# Fitting a two-helix minibinder to translation initiation factor IF-1

The surface covered by this binder ran across bacterial translation initiation factor IF-1, from a short helix, over neighbouring strands, to a loop bearing a tyrosine and several charged residues. It offered a mixture of basic side chains, exposed backbone groups and small nonpolar patches.

Target sequence: MQKRDEIEIEGKVIDVLPNTLFRVEIEKSLDVPELVGRVILCHISGKMRMHYIRLLEGDRVRAEMSPKYDLDKGRITFRLK

Starting binder sequence, 69 residues: QSLEELAQELYARLQRRFNAGVGEAARRAGSSPEGEAEVDREEDRLDRESSDEFLRRLREIERRLAAQQ

Every structure and every effect on binding described here was computed rather than measured.

In the starting model, the binder's first helix laid Tyr11, Gln15 and Phe18 along the target segment from His43 to Met50. Its second helix met the same segment through Asp47, Ser51 and Phe54, then continued toward the target loop around Tyr69. Each design was made from, and compared with, the best design so far, called the reference. Mutations always refer to binder residues.

## The rim around target Met50

Glu43→Met was predicted to be harmless, with no clear gain, and the starting design remained the reference. The glutamate, on the second helix, had rested against target Lys47 and Met50, whereas methionine touched only Lys47. Binder Tyr11 and Gln15 also lost some packing, with little apparent consequence.

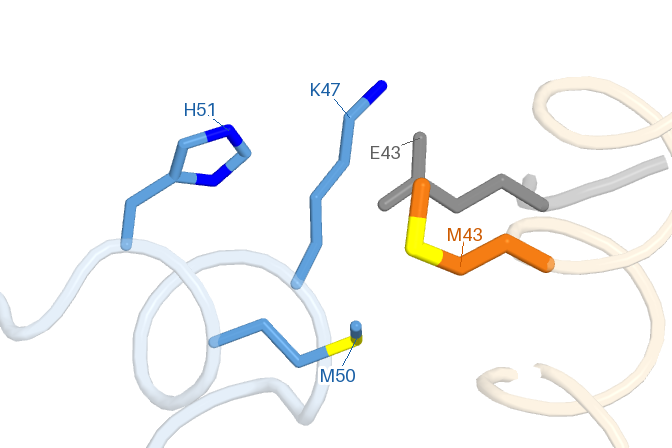
Binder Glu43→Met is shown near target Lys47, Met50 and His51, with the old side chain in gray, the new one in orange and target residues in blue. Only one of the repeated predictions is pictured each time, with dashes for its possible hydrogen bonds; the description keeps to bonds found in a majority of the models.

Glu4→Asp/Ala12→Asp/Asn19→Glu was predicted to improve binding greatly, and this design became the reference. All three mutations lay on the first helix. Binder Glu19 settled against target Met50, which the shorter asparagine had only grazed, while binder Val22 lost that contact. Position 4 remained at the fringe, and position 12 had no lasting partner before or after. Longer reach at position 19 and extra negative charge near a basic surface may both have helped, but no mutation was tested alone.

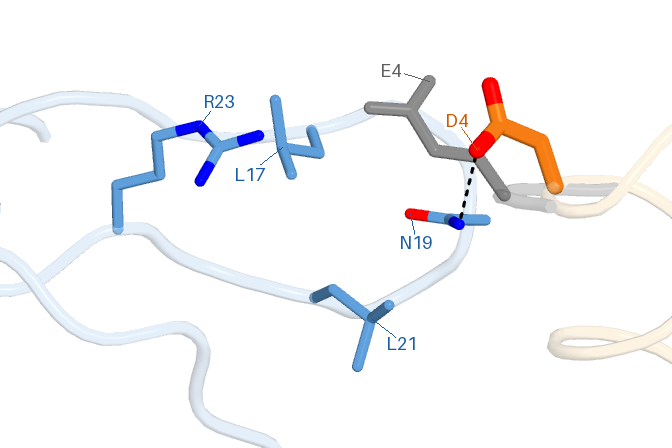
Binder Glu4→Asp is shown with target Leu17, Asn19, Leu21 and Arg23.

## The central backbone and the Tyr69 loop

With Tyr11→Gln/Gln15→Asn/Glu43→Gln, predicted affinity fell sharply. In the reference, binder Tyr11 and Gln15 had hydrogen-bonded to the backbone of target Ile44 and Gly46, respectively, and binder Glu43 had leaned on target Lys47. The variant could not be placed reliably on the target. Shorter side chains at positions 11 and 15 may have failed to reach the backbone, although no dependable model showed this.

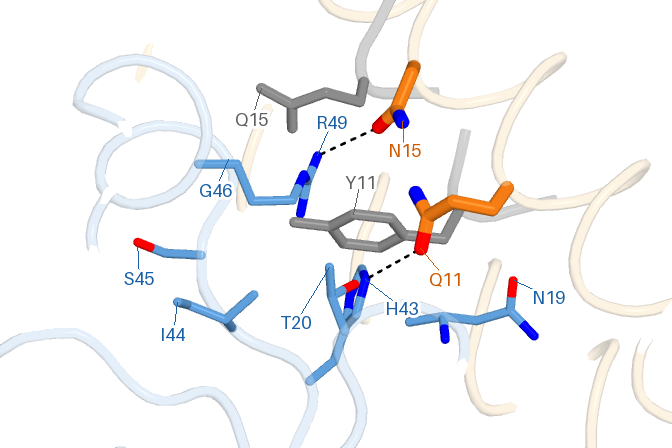
Binder Tyr11→Gln and Gln15→Asn are shown with target Thr20, His43, Ile44, Gly46 and Arg49.

Arg59→Glu left predicted affinity about unchanged and was not carried forward. The arginine, late in the second helix, had formed a hydrogen bond to the backbone of target Lys68 and a salt bridge with target Asp70. Glutamate gave up both and put a like charge near Asp70, while still touching target Tyr69. Polar contacts at an edge compete with water, which may explain why these mattered so little.

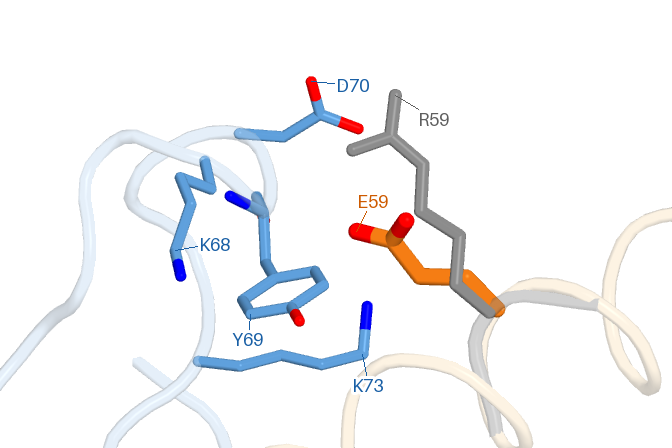
Binder Arg59→Glu is shown beside target Lys68, Tyr69, Asp70 and Lys73.

## The strand surface around target His43

Asp4→Met/Tyr11→Ile/Leu55→Phe was predicted to impair binding, so the reference stood. Binder Met4 gained packing against target Pro18, and binder Phe55 kept target His43 and Lys73 while exchanging Tyr69 for Gly74. Isoleucine at position 11 touched only target Asn19, giving up the tyrosine's backbone hydrogen bond and its contacts with target Thr20, His43 and Arg49. That loss was a plausible cause, though the three effects could not be separated.

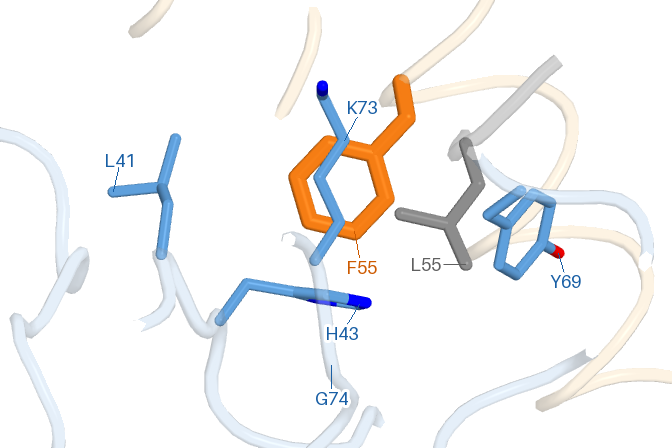
Binder Leu55→Phe is shown with target Leu41, His43, Tyr69, Lys73 and Gly74.

Phe54→Gln was predicted to destabilize the complex severely. The phenyl ring on the second helix had covered target Leu21 and His43, but glutamine only brushed His43. On the other helix, binder Tyr11 lost its packing against target Thr20 and His43 and its bond to the Ile44 backbone. This single mutation suggested that the ring both covered a nonpolar patch and helped hold the tyrosine in place.

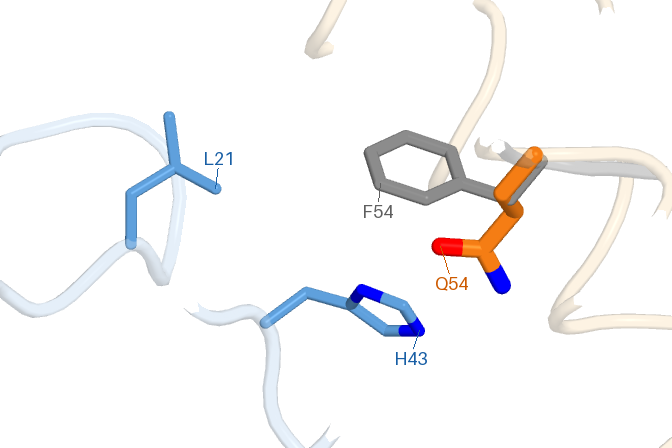
Binder Phe54→Gln is shown next to target Leu21 and His43.

Gln15→Glu/Glu19→Asn/Leu55→Glu was predicted to be very harmful. Binder Glu15 gained a salt bridge with target Arg49 but lost the hydrogen bond to the Gly46 backbone. Binder Asn19 scarcely reached target Met50, and binder Glu55 retained target His43 without the leucine's contacts to Tyr69 and Lys73. Further salt bridges appeared elsewhere, yet the new charge pairs apparently could not replace close packing and backbone bonds.

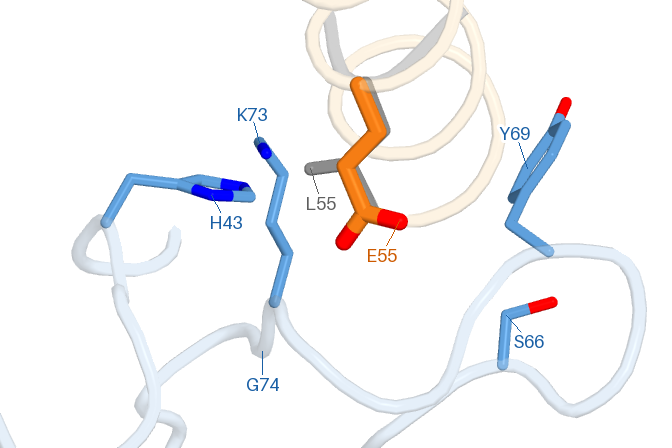
Binder Leu55→Glu is shown with target His43, Ser66, Tyr69, Lys73 and Gly74.

## The target helix at Gly46 and Lys47

Glu43→Met, now made in the reference carrying Asp4, Asp12 and Glu19, was predicted to be helpful, and this design became the reference. Both side chains lay against target Lys47, so the contacts did not explain the gain. The same mutation had been neutral in the starting design, a reminder that a predicted effect can depend on the surrounding sequence.

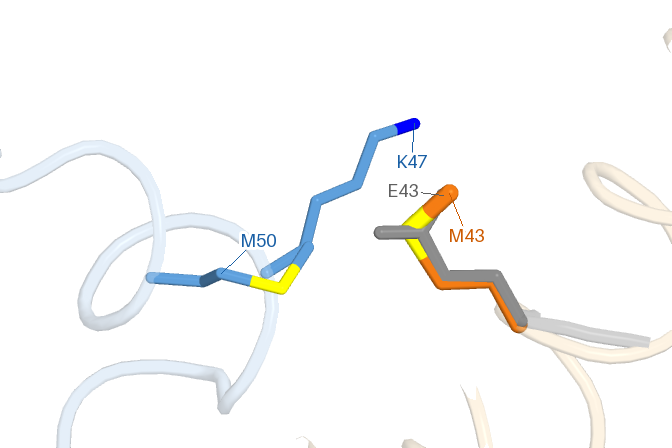
Binder Glu43→Met is shown beside target Lys47 and Met50.

Tyr11→Val/Phe18→His/Asp47→Tyr caused a large fall in predicted affinity. Binder Phe18 had covered target Gly46, Lys47 and Met50, while binder Asp47 had hydrogen-bonded to the backbone of Gly46 and Lys47 and paired with target Arg75. A small carboxylate suits the exposed backbone amides at the start of a helix, a role that tyrosine would probably fill poorly. However, valine also removed the ring and hydroxyl at position 11, and no trustworthy arrangement of the complex emerged to help divide the blame.

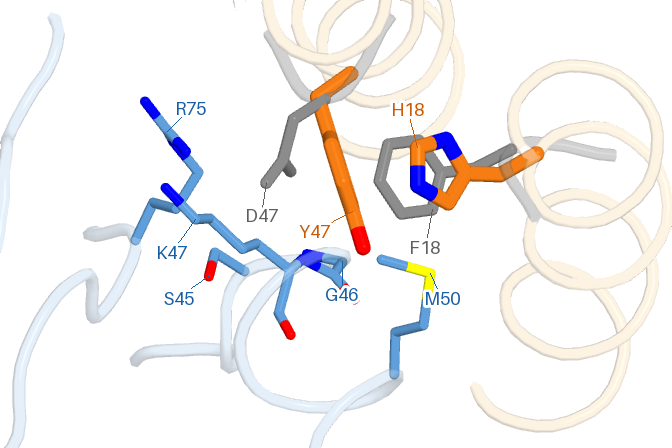
Binder Asp47→Tyr and Phe18→His are shown with the variant laid onto the reference pose, near target Ser45, Gly46, Lys47, Met50 and Arg75.

Gln15→Val was predicted to impair binding strongly. Valine still touched target Arg49, but lost both the packing and the backbone hydrogen bond at target Gly46. Binder Tyr11 and Phe18 also slipped away from target Thr20 and Lys47, respectively. The site appeared to need glutamine's length and its amide together, consistent with the poor showing of the designs containing asparagine or glutamate there.

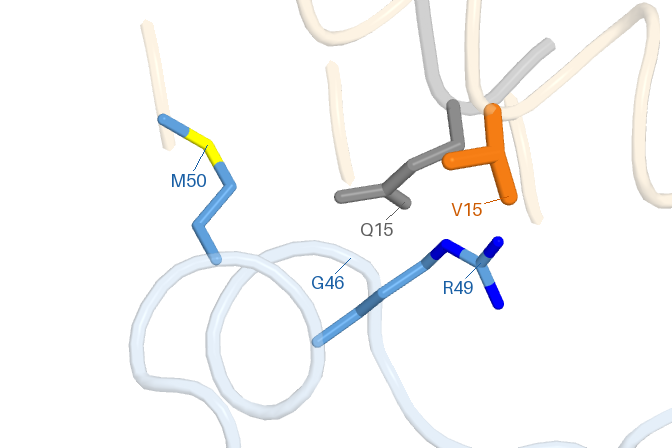
Binder Gln15→Val is shown with target Gly46, Arg49 and Met50.

## The charged borders

Asp4→Glu/Asp40→Glu was predicted to stabilize the complex, and this design became the reference. Binder Asp40 had lacked a stable partner, whereas glutamate, longer by one methylene group, formed a salt bridge with target Lys47. Position 4 returned to its starting residue and loosened its contact with target Pro18. Elsewhere, binder Gln8 met target Pro18, binder Tyr11 packed against target Ile44, and binder Asp44 also paired with Lys47. Better charge pairing around that lysine was a reasonable explanation, although neither mutation was isolated.

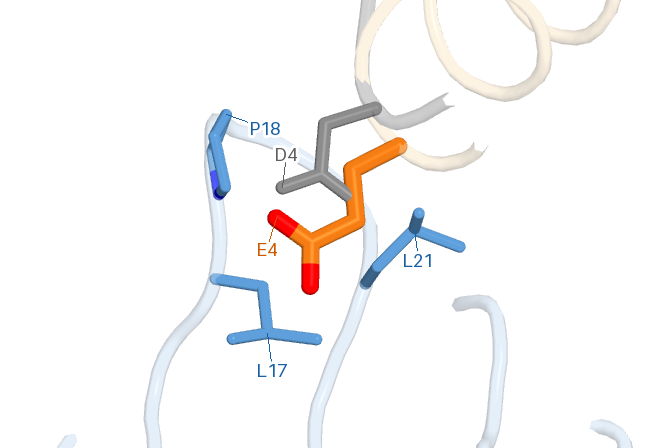
Binder Asp4→Glu is shown near target Leu17, Pro18 and Leu21.

Asp52→Glu/Glu62→Lys was predicted to be highly harmful. On the second helix, Glu52 gained a salt bridge with target Lys68 and packed against target Tyr69, in place of a backbone hydrogen bond to that tyrosine. Binder Lys62 turned a salt bridge with target Lys73 into a meeting of positive charges. Binder Tyr11 and Arg59 also lost bonds to the backbone of target Ser45 and Lys68. Repulsion, an altered fit along the loop, or both could have been responsible.

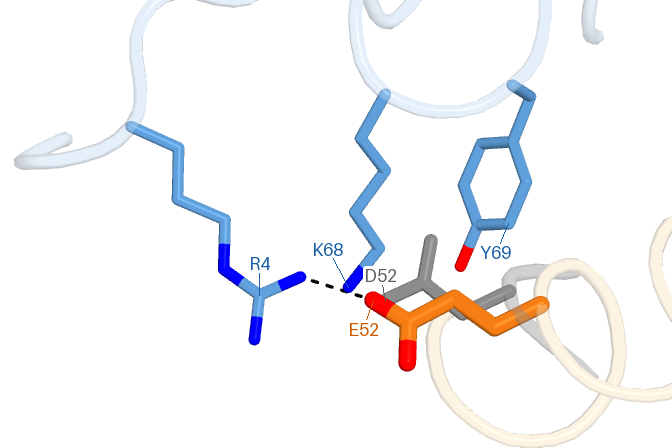
Binder Asp52→Glu is shown with target Arg4, Lys68 and Tyr69.

## The aromatic face of the binder's first helix

With Phe18→Trp/Arg59→Leu, predicted affinity fell steeply. Tryptophan kept the phenylalanine's target partners, Gly46, Lys47 and Met50, while leucine lost the bond to the target Lys68 backbone and hardly reached the loop. Binder Gln8 left target Pro18, and binder Tyr11 lost its packing on target Ile44 and its bond to Ser45. Because position 59 had earlier tolerated glutamate, the larger ring was the likelier cause, perhaps by displacing the first helix, but this remained an inference.

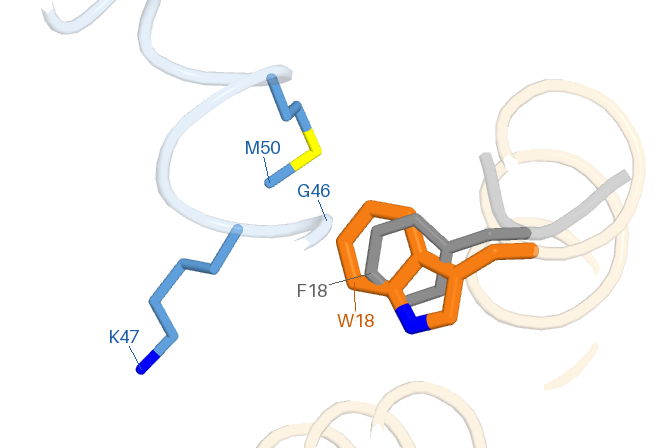
Binder Phe18→Trp is shown against target Gly46, Lys47 and Met50.

Tyr11→Trp was predicted to destabilize the complex greatly. Tyrosine had fitted among target Thr20, His43, Ile44 and Arg49 and hydrogen-bonded to the backbone of Ile44 and Ser45. Tryptophan retained only His43. New links from binder Asp12 to target Arg49 and from binder Ser51 to target Arg75 did not compensate. An aromatic ring alone therefore seemed insufficient, and the tyrosine's shape and hydroxyl probably both mattered.

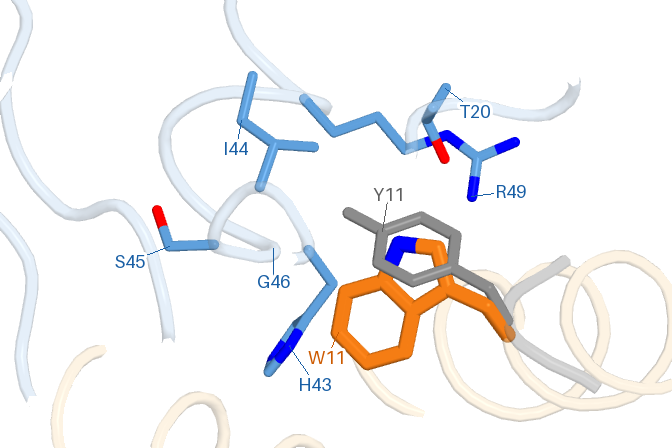
Binder Tyr11→Trp is shown among target Thr20, His43, Ile44, Ser45 and Arg49.

## The middle of the interface

Gln15→Glu/Ser51→Asp was predicted to impair binding severely. In the reference, binder Ser51 had hydrogen-bonded to target His43 and lain against target Arg75, while binder Gln15 held the target Gly46 backbone. The variant's position on the target was too uncertain for contacts to be assigned. Both mutations replaced a hydrogen-bond donor with a carboxylate, which may have been costly in such close quarters despite the nearby arginines.

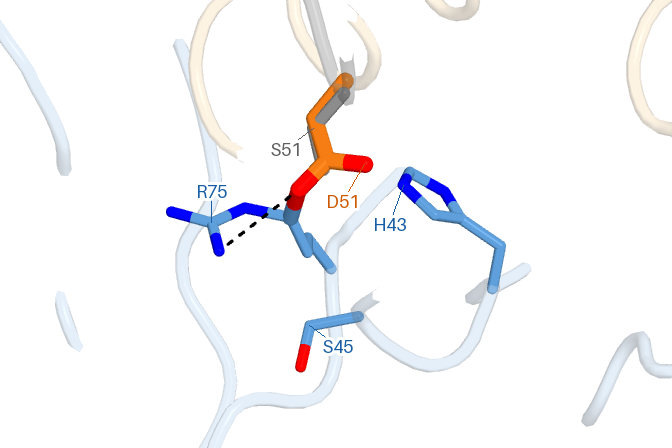
Binder Ser51→Asp is shown with target His43, Ser45 and Arg75.

Tyr11→Gln/Phe18→Leu brought a large drop in predicted affinity. Binder Gln11 touched only target Arg49 and made neither of the tyrosine's backbone bonds. Binder Leu18 kept target Gly46 but lost Lys47 and Met50, and binder Gln8 parted from target Pro18. The smaller side chains apparently left this surface poorly covered, though their separate costs were unknown.

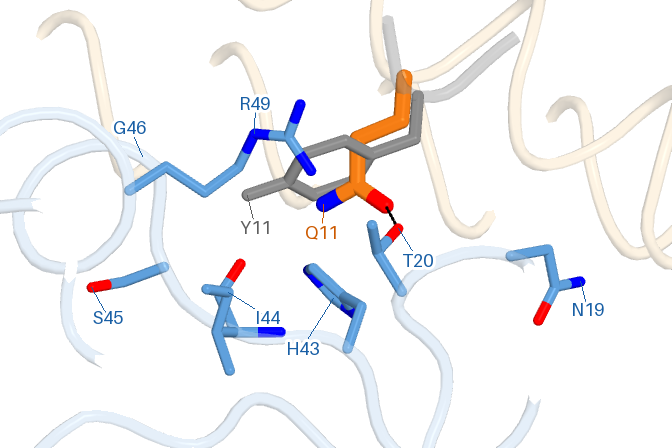
Binder Tyr11→Gln is shown with target Thr20, His43, Ile44, Ser45 and Arg49.

## The interface as a whole

The best design was the reference established by Asp4→Glu/Asp40→Glu. It differed from the start by Ala12→Asp/Asn19→Glu/Asp40→Glu/Glu43→Met, its predicted affinity was far higher, and its interface was modelled with confidence.

Final binder sequence: QSLEELAQELYDRLQRRFEAGVGEAARRAGSSPEGEAEVEREMDRLDRESSDEFLRRLREIERRLAAQQ

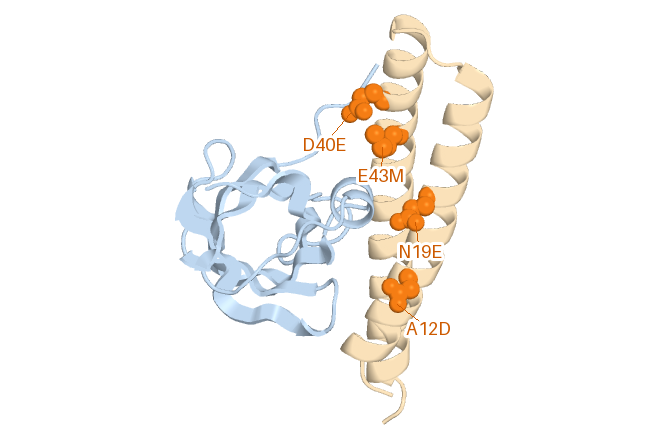
The whole final complex is shown with the target in pale blue, the binder in pale orange and the side chains that differ from the start as orange spheres.

The predictions favored a binder that bonded to the target backbone from Ile44 to Lys47 and covered the surfaces on either side. Single mutations gave the clearest support for three binder residues: Tyr11, with its ring and hydroxyl; Gln15, with its long neutral amide; and Phe54, with its nonpolar ring over target Leu21 and His43. Combined mutations suggested, less directly, keeping a moderately sized ring at binder Phe18, a short carboxylate at Asp47, a small hydroxyl at Ser51 and an aliphatic side chain at Leu55.

Around this centre, the favored binder placed Glu19 and Met43 against target Met50, Glu40 and Asp44 beside target Lys47, and Glu62 beside target Lys73. The predicted gains all came from mutations at the periphery. The predictions argued against resizing the central aromatic residues, bringing a positive charge up to target Lys73, or trading a central backbone hydrogen bond for a new salt bridge.